Mutating a minibinder against bacteriophage HK97-gp10

The target was the bacteriophage HK97-gp10 putative tail component from Lactobacillales.

Target sequence: MAEDLIEQLNLFLSKVEGRLPTLEQKKAITKAGAKVYREILQKNTPKSLHHVQKHTVKSLKQATDSLTGNSSVFFSTKKGEKGHIARFLNDGYMSHGGKGKSTHTVKFIQGTHFVEQSYIEAQDDIFLSMQNKYFEEINDDR

Starting binder sequence: SLSIFRKIIVLIRAAKKLKKREADDDDEDPAAVLARLVEEEEEALEEEEAENGGPFSLEEVGGEKVVRFNPLVV

Folding the sequences together gives this model.
């Protein structure tokens, strides 16, 4: 009957209404996904061949927006951070030989695209982590 | 699995739209209407994921790559 379907839909909606994540649950879910990606990206971030004050991987950050619960993973470009180096290593850059050298000493260094490769590598683990966290959060209503 | 998230979102959206449609005629088949709304919402969700990358996406902001993680959209 048509009324039975609508009643079943109302029952379904009332059952899942408490399963919609709150803001704090959204944060937990997105942090779980971000942590998985950050760990894989950290593993895949190139290390400098020379001694440096700060290695590029130390500029890798994870942040969560307190208003939306969205999280992000990125290399910081703030003062003292090496996000610009991460971009060069990822996308490629022009290398200059010595001072005053001819154009034959300028080379384009191919990017490794480790950010994108890490993203592809991590996809299944990210989804699993976010899904597991979602079910933990909605089942925590005892 | 991942498909459970999508099914829940689709069903919630379709059910809300079914309830908002004030049918004046008892001869309407709400099961057929619901089935069409489910297909429409599945297509809409696929378009959203294609544009936004689903629950997480690799984006470019000011030339810098960022991976963003969004919760369920309902």
């Amino acid at each position: 009957m048509a009324e039975d379907l609508i009643e079943q839909l109302n029952l379904f909606l009332s059952k899942v209404e408490g399963r919609l994540p709150t803001l704090e649950q959204k944060k937990a879910i997105t942090k779980a996904g971000a942590k998985v990606y950050r760990e894989i990206l950290q593993k895949n971030t190139p290390k400098s061949l020379h001694h440096v004050q700060k290695h590029t991987v130390k500029s890798l950050k994870q942040a969560t927006d307190s208003l939306t619960g969205n999280s992000s993973v990125f290399f910081s470009t703030k003062k003292g951070e090496k996000g610009h180096i991460a971009r060069f290593l990822n996308d490629g850059y022009m290398s200059h030989g010595g001072k005053g050298k001819s154009t034959h000493t300028v080379k384009f260094i191919q990017g490794t695209h480790f950010v994108e490769q890490s993203y592809i590598e991590a996809q299944d683990d990210i989804f699993l982590s976010m899904q597991n966290k979602y079910f933990e959060e909605i089942n925590d209503d005892r | 699995s991942l498909s459970i998230f999508r099914k829940i979102i689709v069903l919630i959206r379709a059910a809300k739209k079914l309830k908002k449609r004030e049918a004046d005629d008892d001869d309407e088949d709400p099961a057929a209407v619901l089935a069409r709304l489910v297909e429409e919402e599945e297509e809409a969700l696929e378009e959203e994921e294609a544009e936004n990358g689903g629950p997480f996406s690799l984006e470019e902001v000011g030339g810098e790559k960022v991976v963003r993680f969004n919760p369920l959209v309902v």

All structures and binding effects described here came from computation rather than measurement.

1. The first candidate carried the binder mutations F5H, I8T, A23E and P71L. F5 had rested against target Q131 and Y134, and P71 against target K26 and T30, while I8 and A23 had no steady partners. The set was predicted to strengthen binding greatly and became the best design so far. H5 packed on target P21 and Y134 and hydrogen-bonded to the latter, T8 met target V16, and L71 lay against target K26 and I29. E23 made no steady contact. A ring able to both pack and hydrogen-bond may suit the tyrosine, though no mutation was tested alone.

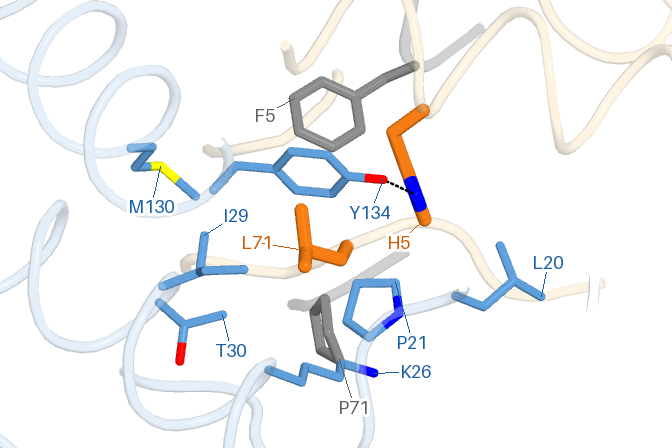
Binder P71L and F5H near target P21, K26, I29 and Y134, with old side chains gray, new ones orange and target residues blue. Here and below, any dashes link polar atoms that lie close in one sampled model; the text counts only contacts that most of the models share.

2. E64Q and L71V came next. Binder E64 had touched target T77 and formed a salt bridge with target R87, and L71 had contacted target K26 and I29. This candidate was inferior by the score and was dropped. Q64 traded the salt bridge for a hydrogen bond to the backbone of target G83, and V71 kept only I29. Losing either the charge pair or leucine's reach could account for the decline.

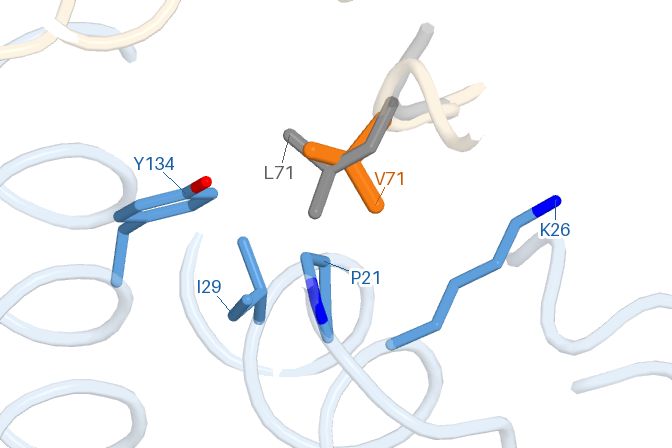
Binder L71V beside target P21, K26, I29 and Y134.

3. This candidate combined I12R, L18V and G63P. Binder I12 had sat against target L13, V16, E17 and L20, L18 had touched target L9, and the G63 backbone had hydrogen-bonded to target R87. A large loss of affinity was predicted, and no reliable bound arrangement emerged. Arginine may fit poorly on that mostly nonpolar patch, and proline may distort a glycine-containing loop.

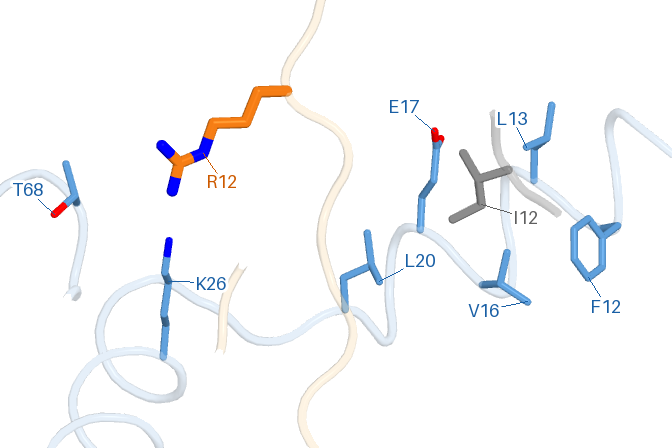
Binder I12R, overlaid on the earlier design's pose, near target L13, V16, E17 and L20.

4. I12K and L18M revisited the same helix positions, joined by V66L at a binder strand residue that had packed on target F74. The changes were expected to reduce affinity sharply, and the binder could not be placed with confidence. Like arginine, lysine at position 12 may bring a charge too close to the target's leucines and valine, despite its nearby E17.

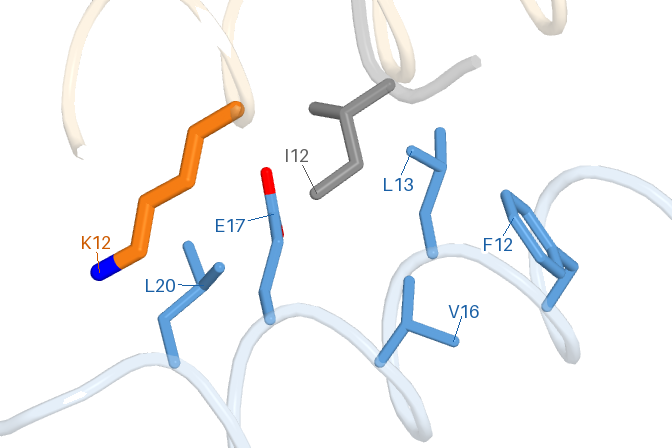
Binder I12K, overlaid on the earlier design's pose, near target F12, L13, V16, E17 and L20.

5. The mutations were K19T, G63W, E64Y and V74L. Binder K19 had hydrogen-bonded to target N10, G63 and E64 had both engaged target R87, and V74 had only grazed target L20. By the score the candidate was far inferior, and its position on the target was uncertain. Adjacent aromatic rings may have crowded the R87 site while removing its acidic partner, and threonine may be too short to reach N10.

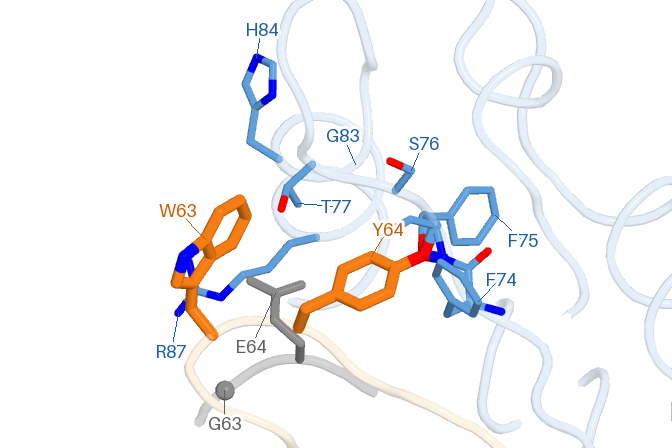
Binder E64Y and G63W near target F74, T77, G83 and R87.

6. L2I, A15V and E22R all altered the binder's first helix. L2 had spanned target F127, M130, Q131 and Y134, A15 had touched target L13, and E22 had touched target I6. Weaker binding was predicted, so the mutations were not kept. V15 added target L9 and R22 stayed on I6, but I2 retained only Y134. Isoleucine branches closer to the backbone than leucine, which may have prevented it from covering the same surface.

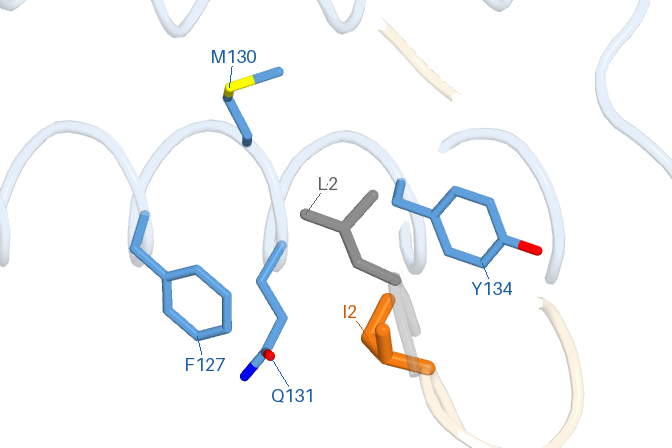
Binder L2I beside target F127, M130, Q131 and Y134.

7. K16R was paired with V73S. Binder K16 had packed on target L13 and formed a salt bridge with target E17, while V73 had brushed target K26. The pair was expected to enhance affinity and was carried forward. R16 and S73 kept the same partners, and elsewhere binder A15 gained target F12 and binder E22 gained target L5. Arginine's broad charged group may pair better with E17, perhaps settling the helix, but the contacts changed too little to establish a cause.

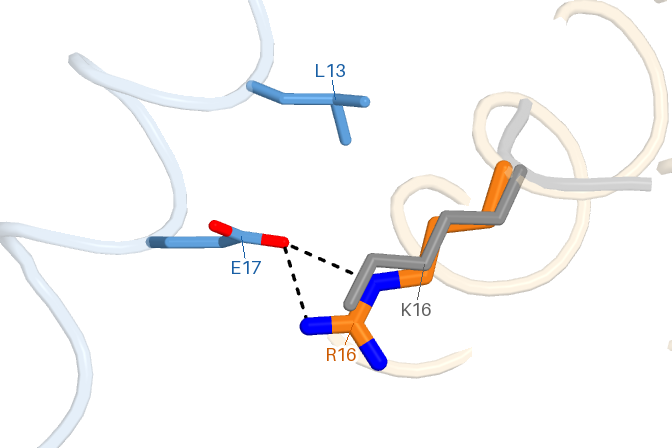
Binder K16R beside target L13 and E17.

8. This candidate introduced L2F, H5L, V67W and F69V. Binder L2 and H5 had shared target Y134. V67 and F69 had made backbone hydrogen bonds to target V73 and S71, respectively, with V67 packing on target Y37 and Y119 and F69 nestling among target T30, G33, A34, Y37 and I126. Binding was predicted to weaken greatly, with no dependable model of the complex. Enlarging one strand side chain and shrinking the other may have spoiled a close fit, and L5 could not supply histidine's hydrogen bond.

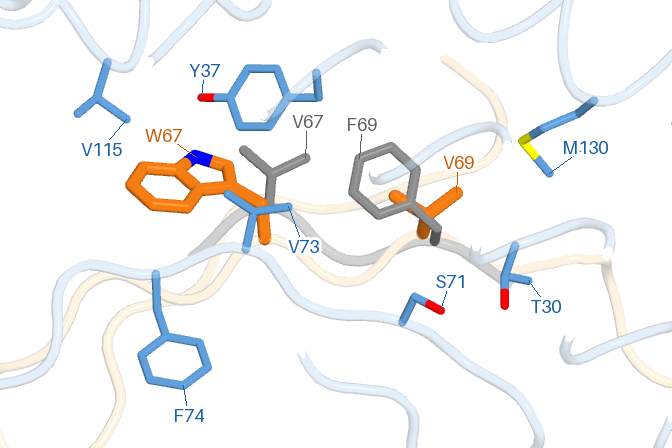
Binder F69V and V67W near target T30, Y37, S71 and V73.

9. V67H and F69W changed only those two binder strand positions, both of which had leaned on target Y37. This candidate also proved far inferior by the score and had no convincing placement. Both replacements are larger and add polar nitrogen, so the nonpolar site probably tolerates little change in shape at one or both positions.

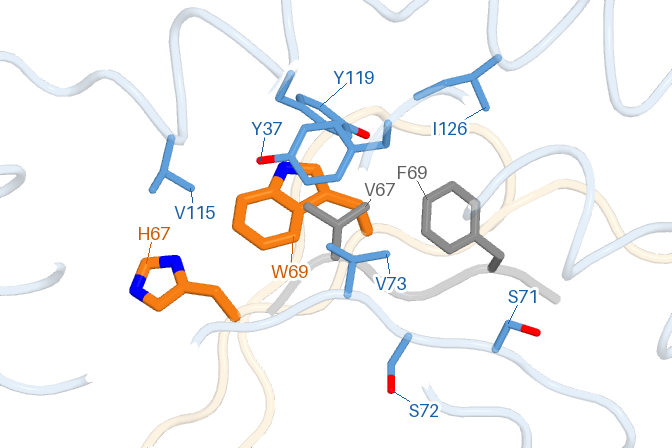
Binder F69W and V67H, overlaid on the earlier design's pose, near target Y37, V73, Y119 and I126.

10. I12T came with E22H. Binder I12 had covered target L13, V16, E17 and L20, and E22 had contacted target L5 and I6. Predicted affinity was essentially unchanged, and the best design so far was retained. T12 only skimmed its patch and H22 kept just I6, but binder T8 and V74 picked up target L20, possibly compensating. Threonine is uncharged and branches like isoleucine, which may explain why it was tolerated.

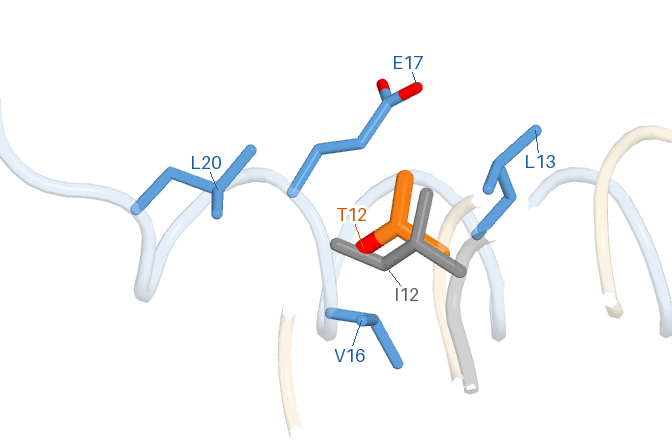
Binder I12T beside target L13, V16, E17 and L20.

11. The next set was L18K, K19R and S57G. Binder L18 had rested on target L9, K19 had hydrogen-bonded to target N10, and S57 had lightly touched target Y119. Together they were expected to reduce affinity severely, and the binding mode was unresolved. A charge against the nonpolar L9 was a plausible cause, although the other mutations could have contributed.

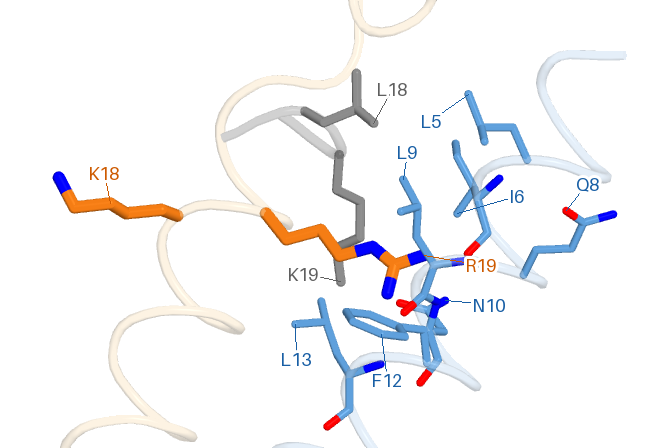
Binder K19R and L18K, overlaid on the earlier design's pose, near target L9, N10 and L13.

12. H5A and L58V each shortened a binder side chain. H5 had engaged target P21 and Y134, and L58 had packed on target E116 and Y119. Much weaker binding was predicted, without a trustworthy bound structure. Alanine offers neither histidine's ring nor its side-chain hydrogen bond, and valine may fall short of Y119.

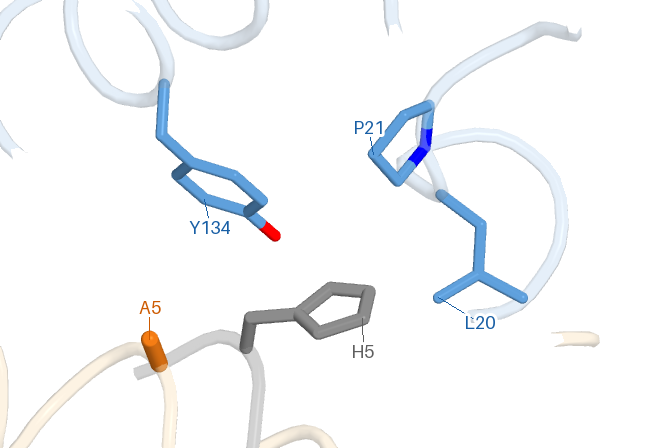
Binder H5A, overlaid on the earlier design's pose, near target L20, P21 and Y134.

13. This candidate had E22K, L58K and V66I. Binder E22 had touched target L5 and I6, L58 target E116 and Y119, and V66 target F74. The score placed it far below the best design so far. K58 and I66 kept their partners, but K22 hardly reached I6. Binder E64 also lost its salt bridge to target R87, and binder F56 lost target F127. These indirect losses suggested a shifted fit, though they did not identify the mutation responsible.

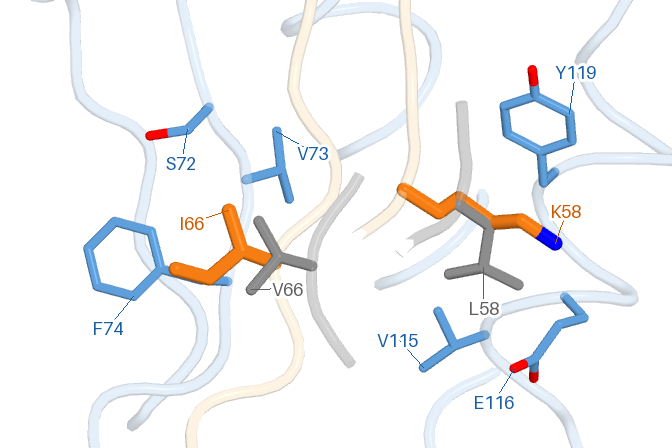
Binder L58K and V66I near target F74, E116 and Y119.

14. A15L, E22L and S57G were tried together. Binder A15 had contacted target F12 and L13, E22 had lain on target L5 and I6, and S57 had grazed target Y119. The candidate was superior by the score, and all three mutations were kept. L15 extended its coverage to target L9, L22 held L5 and I6, and G57 remained marginal. The leucines probably matched this nonpolar face of the target helix better, outweighing a lost backbone hydrogen bond from binder F56 to target Y119.

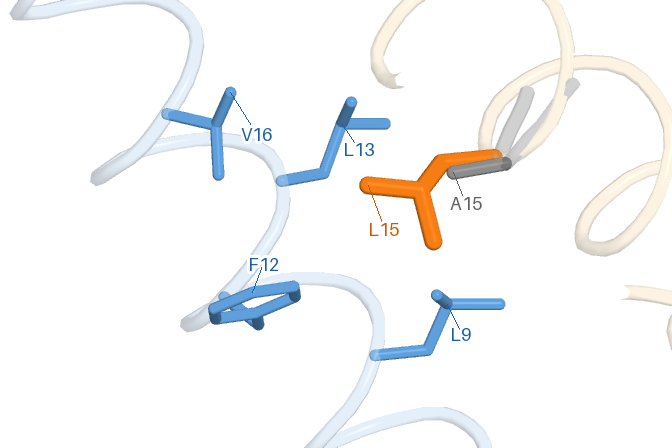
Binder A15L beside target L9, F12, L13 and V16.

15. Here the mutations were I12A, G57N, K65E and L71Y. Binder I12 had packed on target V16, E17 and L20, G57 had skimmed target Y119, K65 had formed salt bridges with target D91 and E116, and L71 had touched target K26, I29 and Y134. A steep fall in affinity was predicted, and no credible complex was obtained. Reversing the charge at position 65 probably turned attraction into repulsion, while A12 may have left a gap and Y71 may have been too bulky.

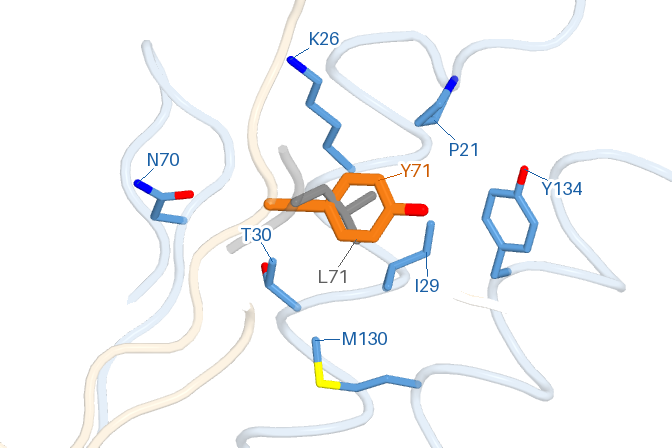
Binder L71Y near target K26, I29, T30 and Y134.

16. I12L, V66I, R68Q and S73K made up this candidate. Binder I12 had contacted target V16, E17 and L20, and V66 target F74. R68 had brushed target S71 and S72, and S73 target K26. The combination was predicted to weaken binding substantially. L12 lost L20, K73 had no steady partner, I66 and Q68 kept their contacts, and binder R16 slipped off target L13. These modest changes did not fully explain the drop, though V66I also appeared in candidate 13 and might fit poorly against F74.

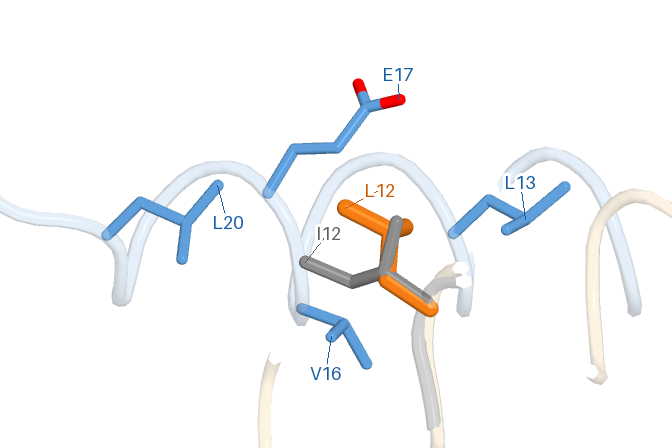
Binder I12L beside target L13, V16, E17 and L20.

17. F56L, L58K and S73D were combined. Binder F56 had stretched across target Y119, Q123, I126 and F127, L58 had packed on target E116 and Y119, and S73 had lain near target K26. Affinity was expected to fall, and the candidate was set aside. D73 formed a salt bridge with K26, but L56 reached only E116 and Y119, K58 had no steady contact, and binder E64 lost its salt bridge to target R87. The new charge pair apparently could not offset these losses.

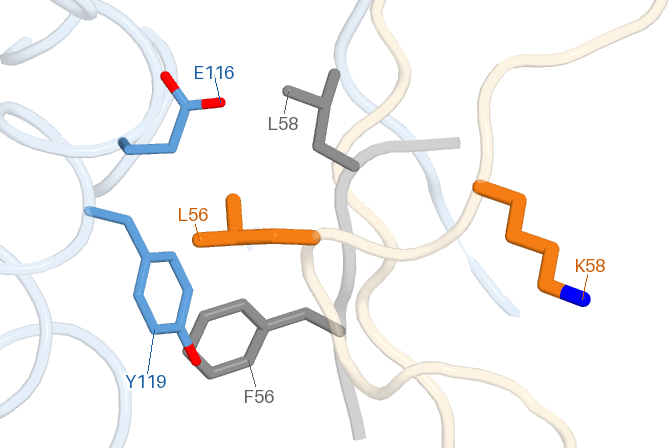
Binder F56L and L58K near target E116 and Y119, with the old binder overlaid on the new pose.

Candidate 14 was the best overall, carrying F5H, I8T, A15L, K16R, E22L, A23E, S57G, P71L and V73S. It was far superior to the starting binder by the score, and its predicted interface was modelled with confidence.

Final binder sequence: SLSIHRKTIVLIRALRKLKKRLEDDDDEDPAAVLARLVEEEEEALEEEEAENGGPFGLEEVGGEKVVRFNLLSV

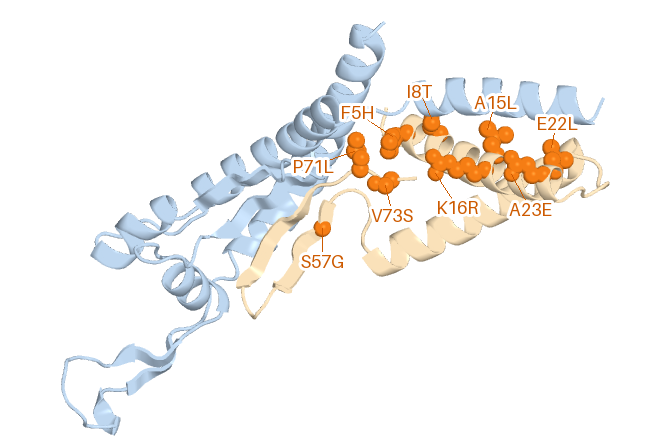
The final complex, with the target pale blue, the binder pale orange and side chains that differ from the start shown as orange spheres.

The predictions favored a binder that held this target with both a helix and a pair of strands, although mutations always came in groups and single-position preferences remain inferences. On the helix, they favored leucines at binder positions 11, 15, 18 and 22 along the nonpolar face formed by target L5, I6, L9, F12, L13 and V16. Position 12 suited isoleucine and tolerated threonine. Binder R16 and K19 supplied polar partners for target E17 and N10, while L2, H5 and the loop residue L71 gathered around target Y134.

On the strands, the predictions favored keeping binder V67 and F69 paired with the target backbone and packed on target Y37, with V66 on target F74 and both F56 and L58 on target Y119. They also favored an acid at binder position 64 for target R87 and a base at 65 for target D91 and E116. The changes to avoid were those found in poorer candidates: positive charges at binder positions 12, 18, 22 or 58, loss of histidine at 5, replacement of G63, and resizing of the side chains at 56, 66, 67 or 69.